Editing a nanobody against a GntR family regulator

The target is a GntR family transcriptional regulator from Bacillota, or possibly one domain of it: MFTIDVMSRVPVYEQLIKQVEDQVLKGIMKEGDKMPSVRSLSMELSTNPNTIQKAYMELDRRGILVSVPGKGSFISAEALKIVGNQSKEKLSDLKEIVRKLAYAGVSKSEITDMIEEVYKRI

The starting binder is a nanobody, numbered sequentially along its chain as the target is: EVQLQASGGGLVQAGGSLRLSCAASGRTSSIFIMAWFRQAPGKEREFVTAITWRAGTTSYTDSVKGRFTISRDNAKNTVYLEMNSLKPEDTAVYYCATTTKLVLTMRPKPEQLAYWGQGTQVTVSS

Predicted complex (target, then binder):
Amino acid sequence: MFTIDVMSRVPVYEQLIKQVEDQVLKGIMKEGDKMPSVRSLSMELSTNPNTIQKAYMELDRRGILVSVPGKGSFISAEALKIVGNQSKEKLSDLKEIVRKLAYAGVSKSEITDMIEEVYKRI
Amino acid sequence: EVQLQASGGGLVQAGGSLRLSCAASGRTSSIFIMAWFRQAPGKEREFVTAITWRAGTTSYTDSVKGRFTISRDNAKNTVYLEMNSLKPEDTAVYYCATTTKLVLTMRPKPEQLAYWGQGTQVTVSS
């Protein structure tokens, strides 16, 4: 979902980080794309500028953004690789979920059918 | 759902001016950014300018900087594009486009914009 939910239990700065990561992963944001200024985005989202700044600083620390003084923050050349590696770490979680479903009696074919369904919608 | 109505196009001589309007209706309270694109015959749609709905932050493609001005009237849910010092190369169909989703750039790509107006023809003669 490409929205920010101020009523969510997830902090807004984490939601913003996930939005950037998701848009990079999906190819919507690419290397060299310029982020909105902290002030502009703070106004658009009606959110404290410090929250936006915190999200931008964390993305920079992870290597997803690069800050250029006086010019702003940009999607880095390494962004897609970094975000992609984070997604691959989810395979371990998936294995555990599948194991629990198997213990609960969900058949291999049911899980395989669901996988096929997901890939058809991409 | 947002509907967009673009208007104000026409025929003008080089050096002339036009003012385009893009009126939004429907779920306008959730609009995030409004952008103008243009498409000349045989070419891809290209970004012209954008304005954010709340902050009013603007961006322009280089070829129109200093000649075009985007503005908004939030009370009327309308965005304006004032085009001055028009050149024949500005001839195109001009489209306004918007989205209610988070856009993290001031130069949105067409794929990021869910709602498009029908377009209005601008023709600049030599």

Every structure and every change in binding described here is computed, and none has been measured.

If threonine 52 to arginine went into the binder's CDR2, would the modelled complex be more or less stable? About equally stable. Neither version finds a convincing position on the target, so no contacts can be trusted to explain the result. The starting design remains the current lead.

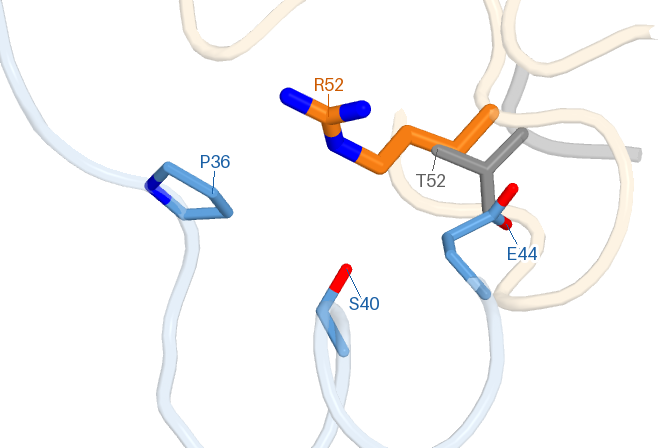
Threonine 52 to arginine near the target's Pro36, Ser40 and Glu44, with the old side chain gray, the new one orange and the target's residues blue. Each close-up shows one of several predicted models, with close polar atoms joined by dashes; the discussion ignores those that don't recur across predictions.

Is proline 110 to alanine, in CDR3, predicted to strengthen binding? No, it is probably neutral. Removing proline frees the loop's backbone, but the alanine makes no lasting contact with the target. The edit is set aside.

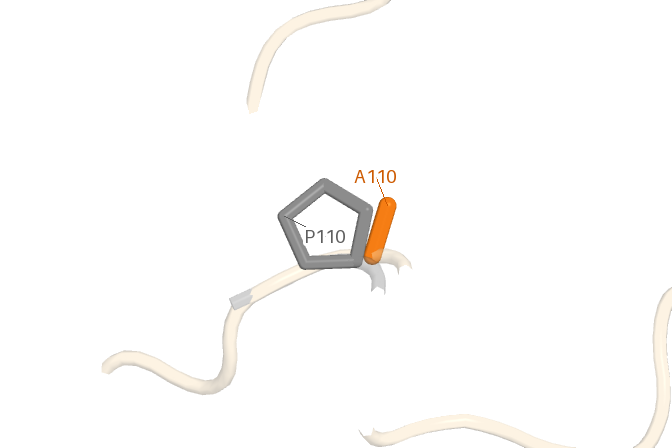
Proline 110 to alanine, with no target residue close enough to draw.

How do phenylalanine 32 to isoleucine, threonine 52 to valine, glycine 56 to leucine and leucine 102 to proline together affect predicted binding? It weakens. These edits span all three binding loops, and the variant still has no dependable placement, so contacts cannot tell us why. None is kept.

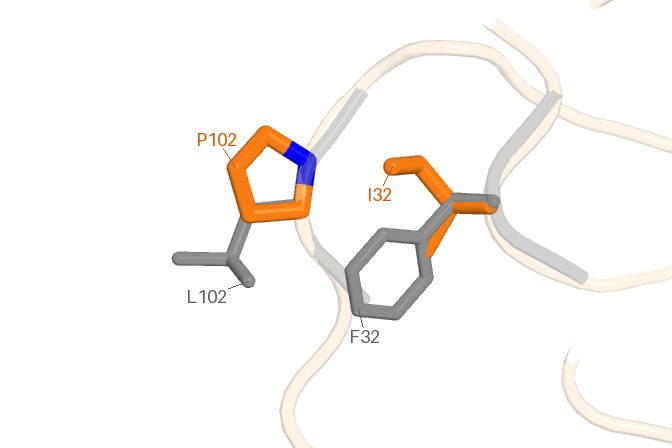
Leucine 102 to proline and phenylalanine 32 to isoleucine, with the old binder laid onto the new pose and no target residue close enough to draw.

Should glycine 56 to leucine, leucine 102 to tyrosine, threonine 105 to tyrosine and glutamine 112 to arginine go into an affinity-maturation round? No; they are predicted to undermine binding. Each adds bulk, but the binder's placement stays uncertain and the cause is hidden. The starting design stays.

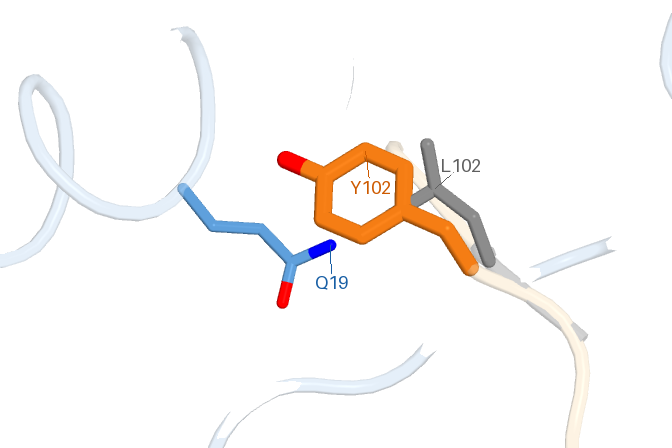
Leucine 102 to tyrosine near the target's Gln19, with the old binder laid onto the new pose.

Would lysine 101 to glutamine, in CDR3, make the modelled complex more or less stable? More stable. The binder now settles into a definite position, with Gln101 brushing the target's Met1 and Phe2. So light a contact hardly explains the gain, though a neutral amide may sit more comfortably than a positive charge beside this greasy chain end. This variant becomes the current lead.

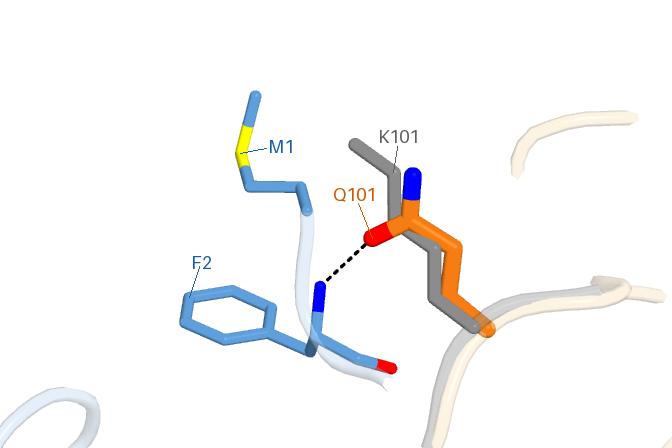
Lysine 101 to glutamine beside the target's Met1 and Phe2.

Are phenylalanine 32 to leucine, alanine 55 to lysine, threonine 57 to valine and leucine 104 to lysine likely to strengthen binding? No, they are predicted to weaken it greatly. In the current lead, Phe32 rests on the target's Glu44, Ala55 touches Met43 and hydrogen-bonds through its backbone to Glu44, and Thr57 hydrogen-bonds to Ser40. The binder's Leu104 nestles among the target's Leu16, Gln19, Val20, Met29, Met35 and Leu41.

The variant has no reliable placement. A charge in that largely hydrophobic pocket is a natural suspect, and valine lacks threonine's hydroxyl, but no edit is tested alone. All are dropped.

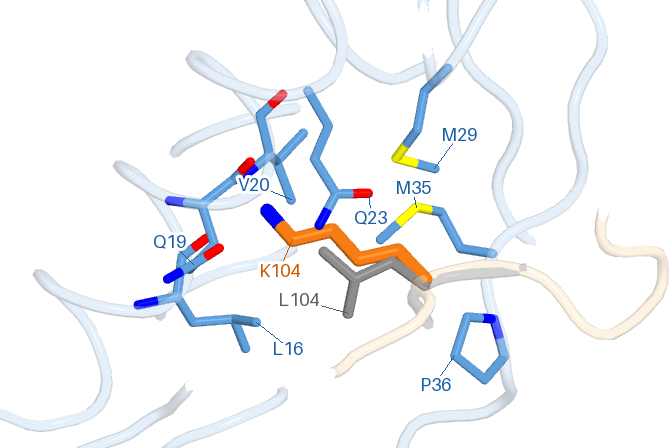
Leucine 104 to lysine among the target's Leu16, Val20, Met29 and Met35, with the variant laid onto the earlier design's pose.

What does arginine 107 to isoleucine do to predicted binding strength? It leaves it about the same. Neither side chain holds a contact with the target, which probably explains why trading a charge for a hydrocarbon matters so little. The current lead is unchanged.

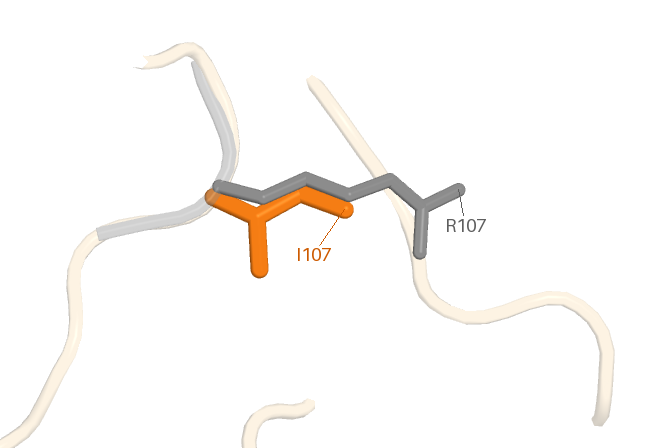
Arginine 107 to isoleucine, with no target residue within drawing distance.

Should we carry forward threonine 57 to serine, glutamine 101 to glycine, leucine 102 to isoleucine and leucine 104 to isoleucine? No; predicted binding falls sharply. The current lead's Leu102 pairs its backbone with that of the target's Phe2 and lies against Phe2, Ile4, Gln19 and Leu45. The variant cannot be placed with confidence at all. Isoleucine branches nearer the backbone than leucine and may fit positions 102 and 104 poorly, although losing Gln101 or Thr57 could also be responsible.

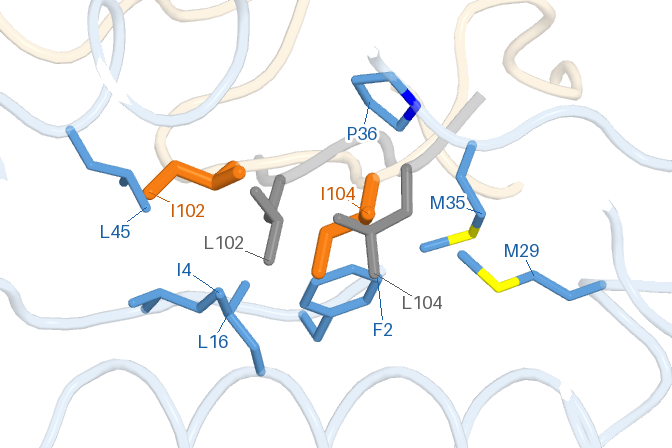
Leucines 102 and 104 to isoleucine, with target residues including Phe2, Ile4, Leu16, Met29 and Leu45.

With tryptophan 53 to glutamate in CDR2, would the modelled complex be more or less stable? Less stable. Trp53 only grazes the target's Glu44, yet replacing it leaves the binder without a settled position. Repulsion between neighbouring glutamates is a plausible reason, as is the loss of a ring that may support the loop. Trp53 stays.

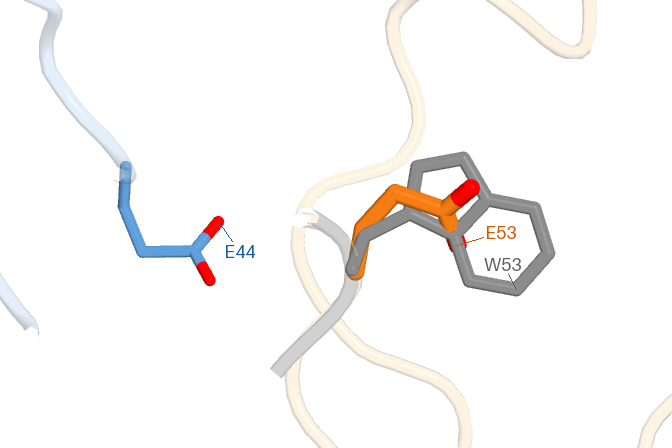
Tryptophan 53 to glutamate beside the target's Glu44.

Are methionine 106 to alanine and alanine 114 to glutamate expected to strengthen binding? Yes, they are. Where Met106 only skimmed the target's Lys34, Ala106 sits against it and forms a backbone-to-backbone hydrogen bond. The binder's Thr105 also comes to rest on the target's Met29 and Asp33, while position 114 has no stable contact before or after. CDR3 appears to seat more closely, though we cannot divide the credit between the edits. Both enter the current lead.

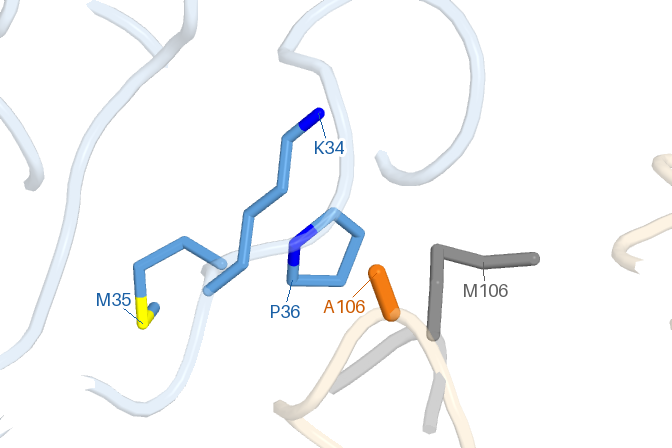
Methionine 106 to alanine beside the target's Lys34, Met35 and Pro36.

What is the predicted effect of combining tryptophan 53 to arginine, glutamine 101 to lysine, threonine 105 to serine and alanine 106 to methionine? Binding becomes much weaker. Arg53 loses the backbone hydrogen bond that Trp53 now makes to the target's Glu44. Lys101 still touches the target's Phe2 but gives up Met1 and the hydrogen bond to Phe2's backbone. Ser105 merely brushes the target's Met29 and Lys34, and Met106 holds no contact.

The binder's Leu104 also shifts from the target's Leu16 and Gln19 toward Gln23, and Thr57 no longer nestles against Ser40. The loosening is too widespread to assign to one edit, and the variant is discarded.

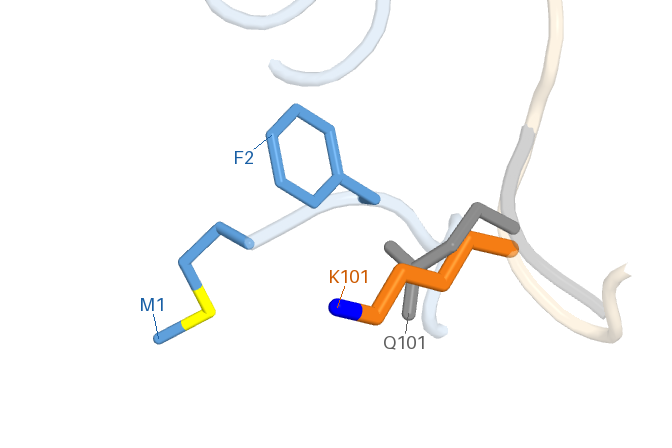
Glutamine 101 to lysine beside the target's Met1 and Phe2.

Do threonine 57 to isoleucine, leucine 102 to asparagine, leucine 104 to glutamine and lysine 109 to arginine belong in a maturation round? Not as a set; they are predicted to undermine binding severely. The current lead's Lys109 forms a salt bridge with the target's Asp33 and a hydrogen bond to the backbone of Ile28, but the variant has no trustworthy placement. Arginine keeps that charge, so the likelier causes are polar amides replacing the leucines on hydrophobic surfaces, or the loss of the hydroxyl facing the target's Ser40.

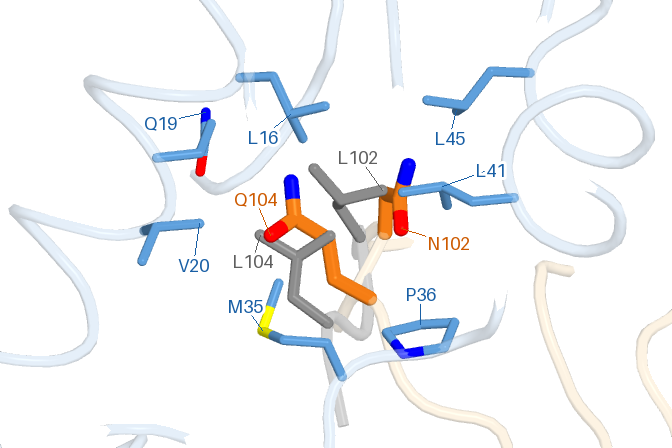
Leucine 104 to glutamine and leucine 102 to asparagine near the target's Leu16, Val20, Leu41 and Leu45, with the variant laid onto the earlier design's pose.

If threonine 52 to arginine went into the current lead, would the modelled complex be more or less stable? More stable. Thr52 hydrogen-bonds to the target's Glu44, whereas Arg52 forms a salt bridge with it and also reaches Pro36. That seems to outweigh the hydrogen bonds lost from the backbones of the binder's Arg54 and Ala55 to Glu44, and from Gln101 to the target's Phe2. The same edit made no clear difference at the start, perhaps because a salt bridge pays only once the binder is held in place. This variant is the current lead.

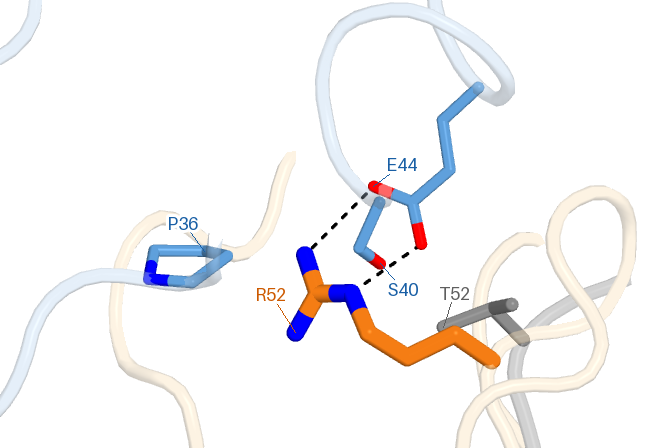
Threonine 52 to arginine with the target's Pro36, Ser40 and Glu44.

Is arginine 52 to isoleucine likely to strengthen binding? No, the prediction is far weaker binding, and the binder loses its defined position. Threonine and arginine can each offer the target's Glu44 a polar partner, while isoleucine cannot, which suggests that this position needs a hydrogen-bond donor. Arg52 stays.

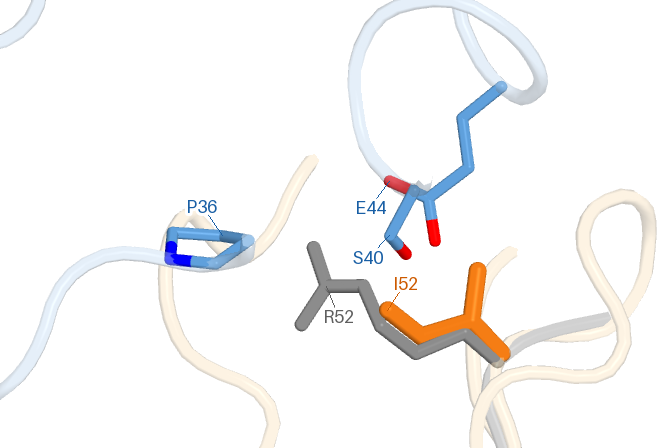
Arginine 52 to isoleucine near the target's Pro36, Ser40 and Glu44, with the variant laid onto the earlier design's pose.

How does predicted binding respond to alanine 106 to methionine with leucine 113 to phenylalanine? It decreases. Met106 keeps the backbone bond to the target's Lys34 and extends to Met35 and Pro36, and the binder's Gln101 regains its bond to Phe2. Position 113 stays out of contact. However, the binder's Ala55 leaves the target's Met43, and its Lys109 comes near the target's similarly charged Lys30. Those changes may cost something, but the contacts give no clear explanation. The pair is not adopted.

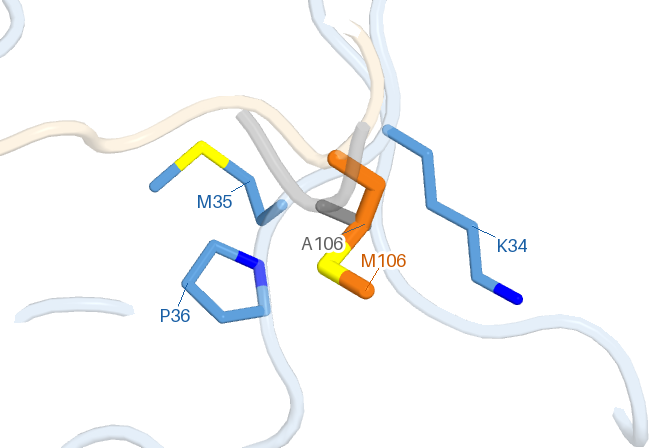
Alanine 106 to methionine beside the target's Lys34, Met35 and Pro36.

Should leucine 104 to phenylalanine go into a maturation round? No; it is predicted to weaken binding greatly. The ring picks up the target's Gln23, Met35 and Pro36 but loses Leu16. The binder's Gln101 and Leu102 gain hydrogen bonds, yet in CDR2, Arg52 leaves the target's Pro36, Ala55 leaves Met43, and Thr57 loses its bond to Ser40. The ring is probably the wrong size or shape for the pocket and displaces the binder, so Leu104 stays.

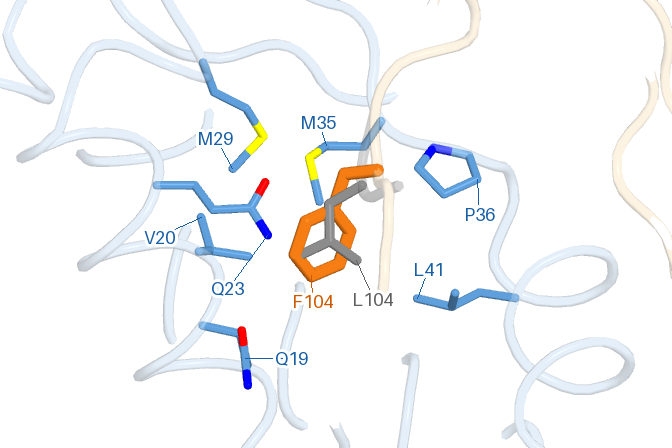
Leucine 104 to phenylalanine among the target's Gln19, Val20, Gln23, Met29, Met35, Pro36 and Leu41.

Would alanine 106 to methionine, arginine 107 to isoleucine, lysine 109 to arginine and leucine 113 to phenylalanine make the modelled complex more or less stable? More stable. Met106 again spans the target's Lys34, Met35 and Pro36, and the binder's Gln101 bonds to Phe2's backbone. Arg109 keeps lysine's links to the target's Ile28 and Asp33, and also lies along Lys30 despite their like charges. Ile107 and Phe113 make no lasting contact.

Since the edits at 106 and 113 fared worse as a pair, the difference comes from adding those at 107 and 109. Arg109 is the likelier contributor because it touches the target, but it is not isolated. All four are kept.

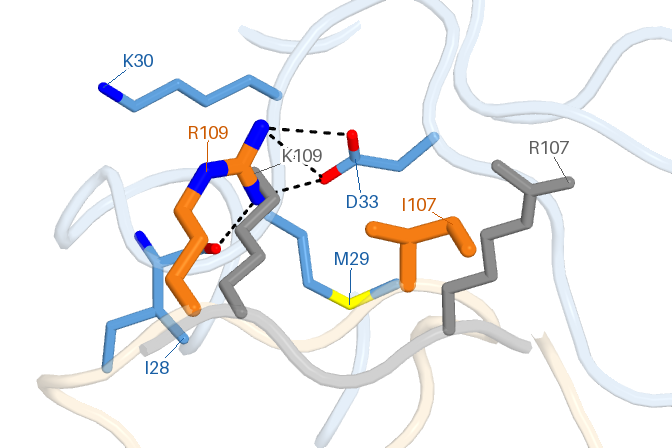
Lysine 109 to arginine and arginine 107 to isoleucine, with the target's Ile28, Met29, Lys30 and Asp33.

That variant is the best overall, with a confidently modelled interface and far better predicted binding than the start. It carries Arg52, Gln101, Ile107, Arg109, Phe113 and Glu114, with the original methionine back at 106: EVQLQASGGGLVQAGGSLRLSCAASGRTSSIFIMAWFRQAPGKEREFVTAIRWRAGTTSYTDSVKGRFTISRDNAKNTVYLEMNSLKPEDTAVYYCATTTQLVLTMIPRPEQFEYWGQGTQVTVSS

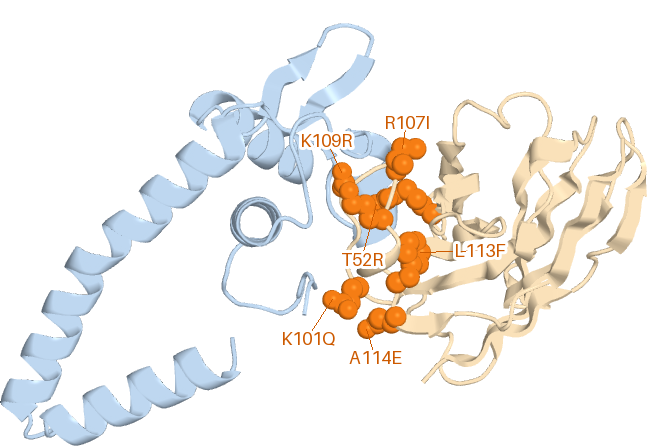
The whole final complex, with the target pale blue, the binder pale orange and the side chains that differ from the start as orange spheres.

What, then, does this target want from a binder? The predictions favor leucine at 104, in the pocket formed by the target's Leu16, Gln19, Val20, Met29 and Leu41. They favor neutral Gln101 and hydrophobic Leu102 along the target's N-terminus, both hydrogen-bonding to Phe2's backbone. Further along CDR3, Thr105 rests on the target's Met29 and Asp33, and a positive side chain at 109 pairs with Asp33. Position 106 bonds through its backbone to the target's Lys34, and whether alanine or methionine does better there depends on the accompanying edits.

In CDR2, the predictions favor arginine at 52 facing the target's Glu44, with Phe32 from CDR1 alongside. The best design also keeps Thr57 bonded to the target's Ser40 and Arg54 to Ser46. The models argue against isoleucine at 52, glutamate at 53, lysine at 101 and phenylalanine at 104. Polar or differently branched replacements for the leucines at 102 and 104 also look risky, though they were tried only in combination.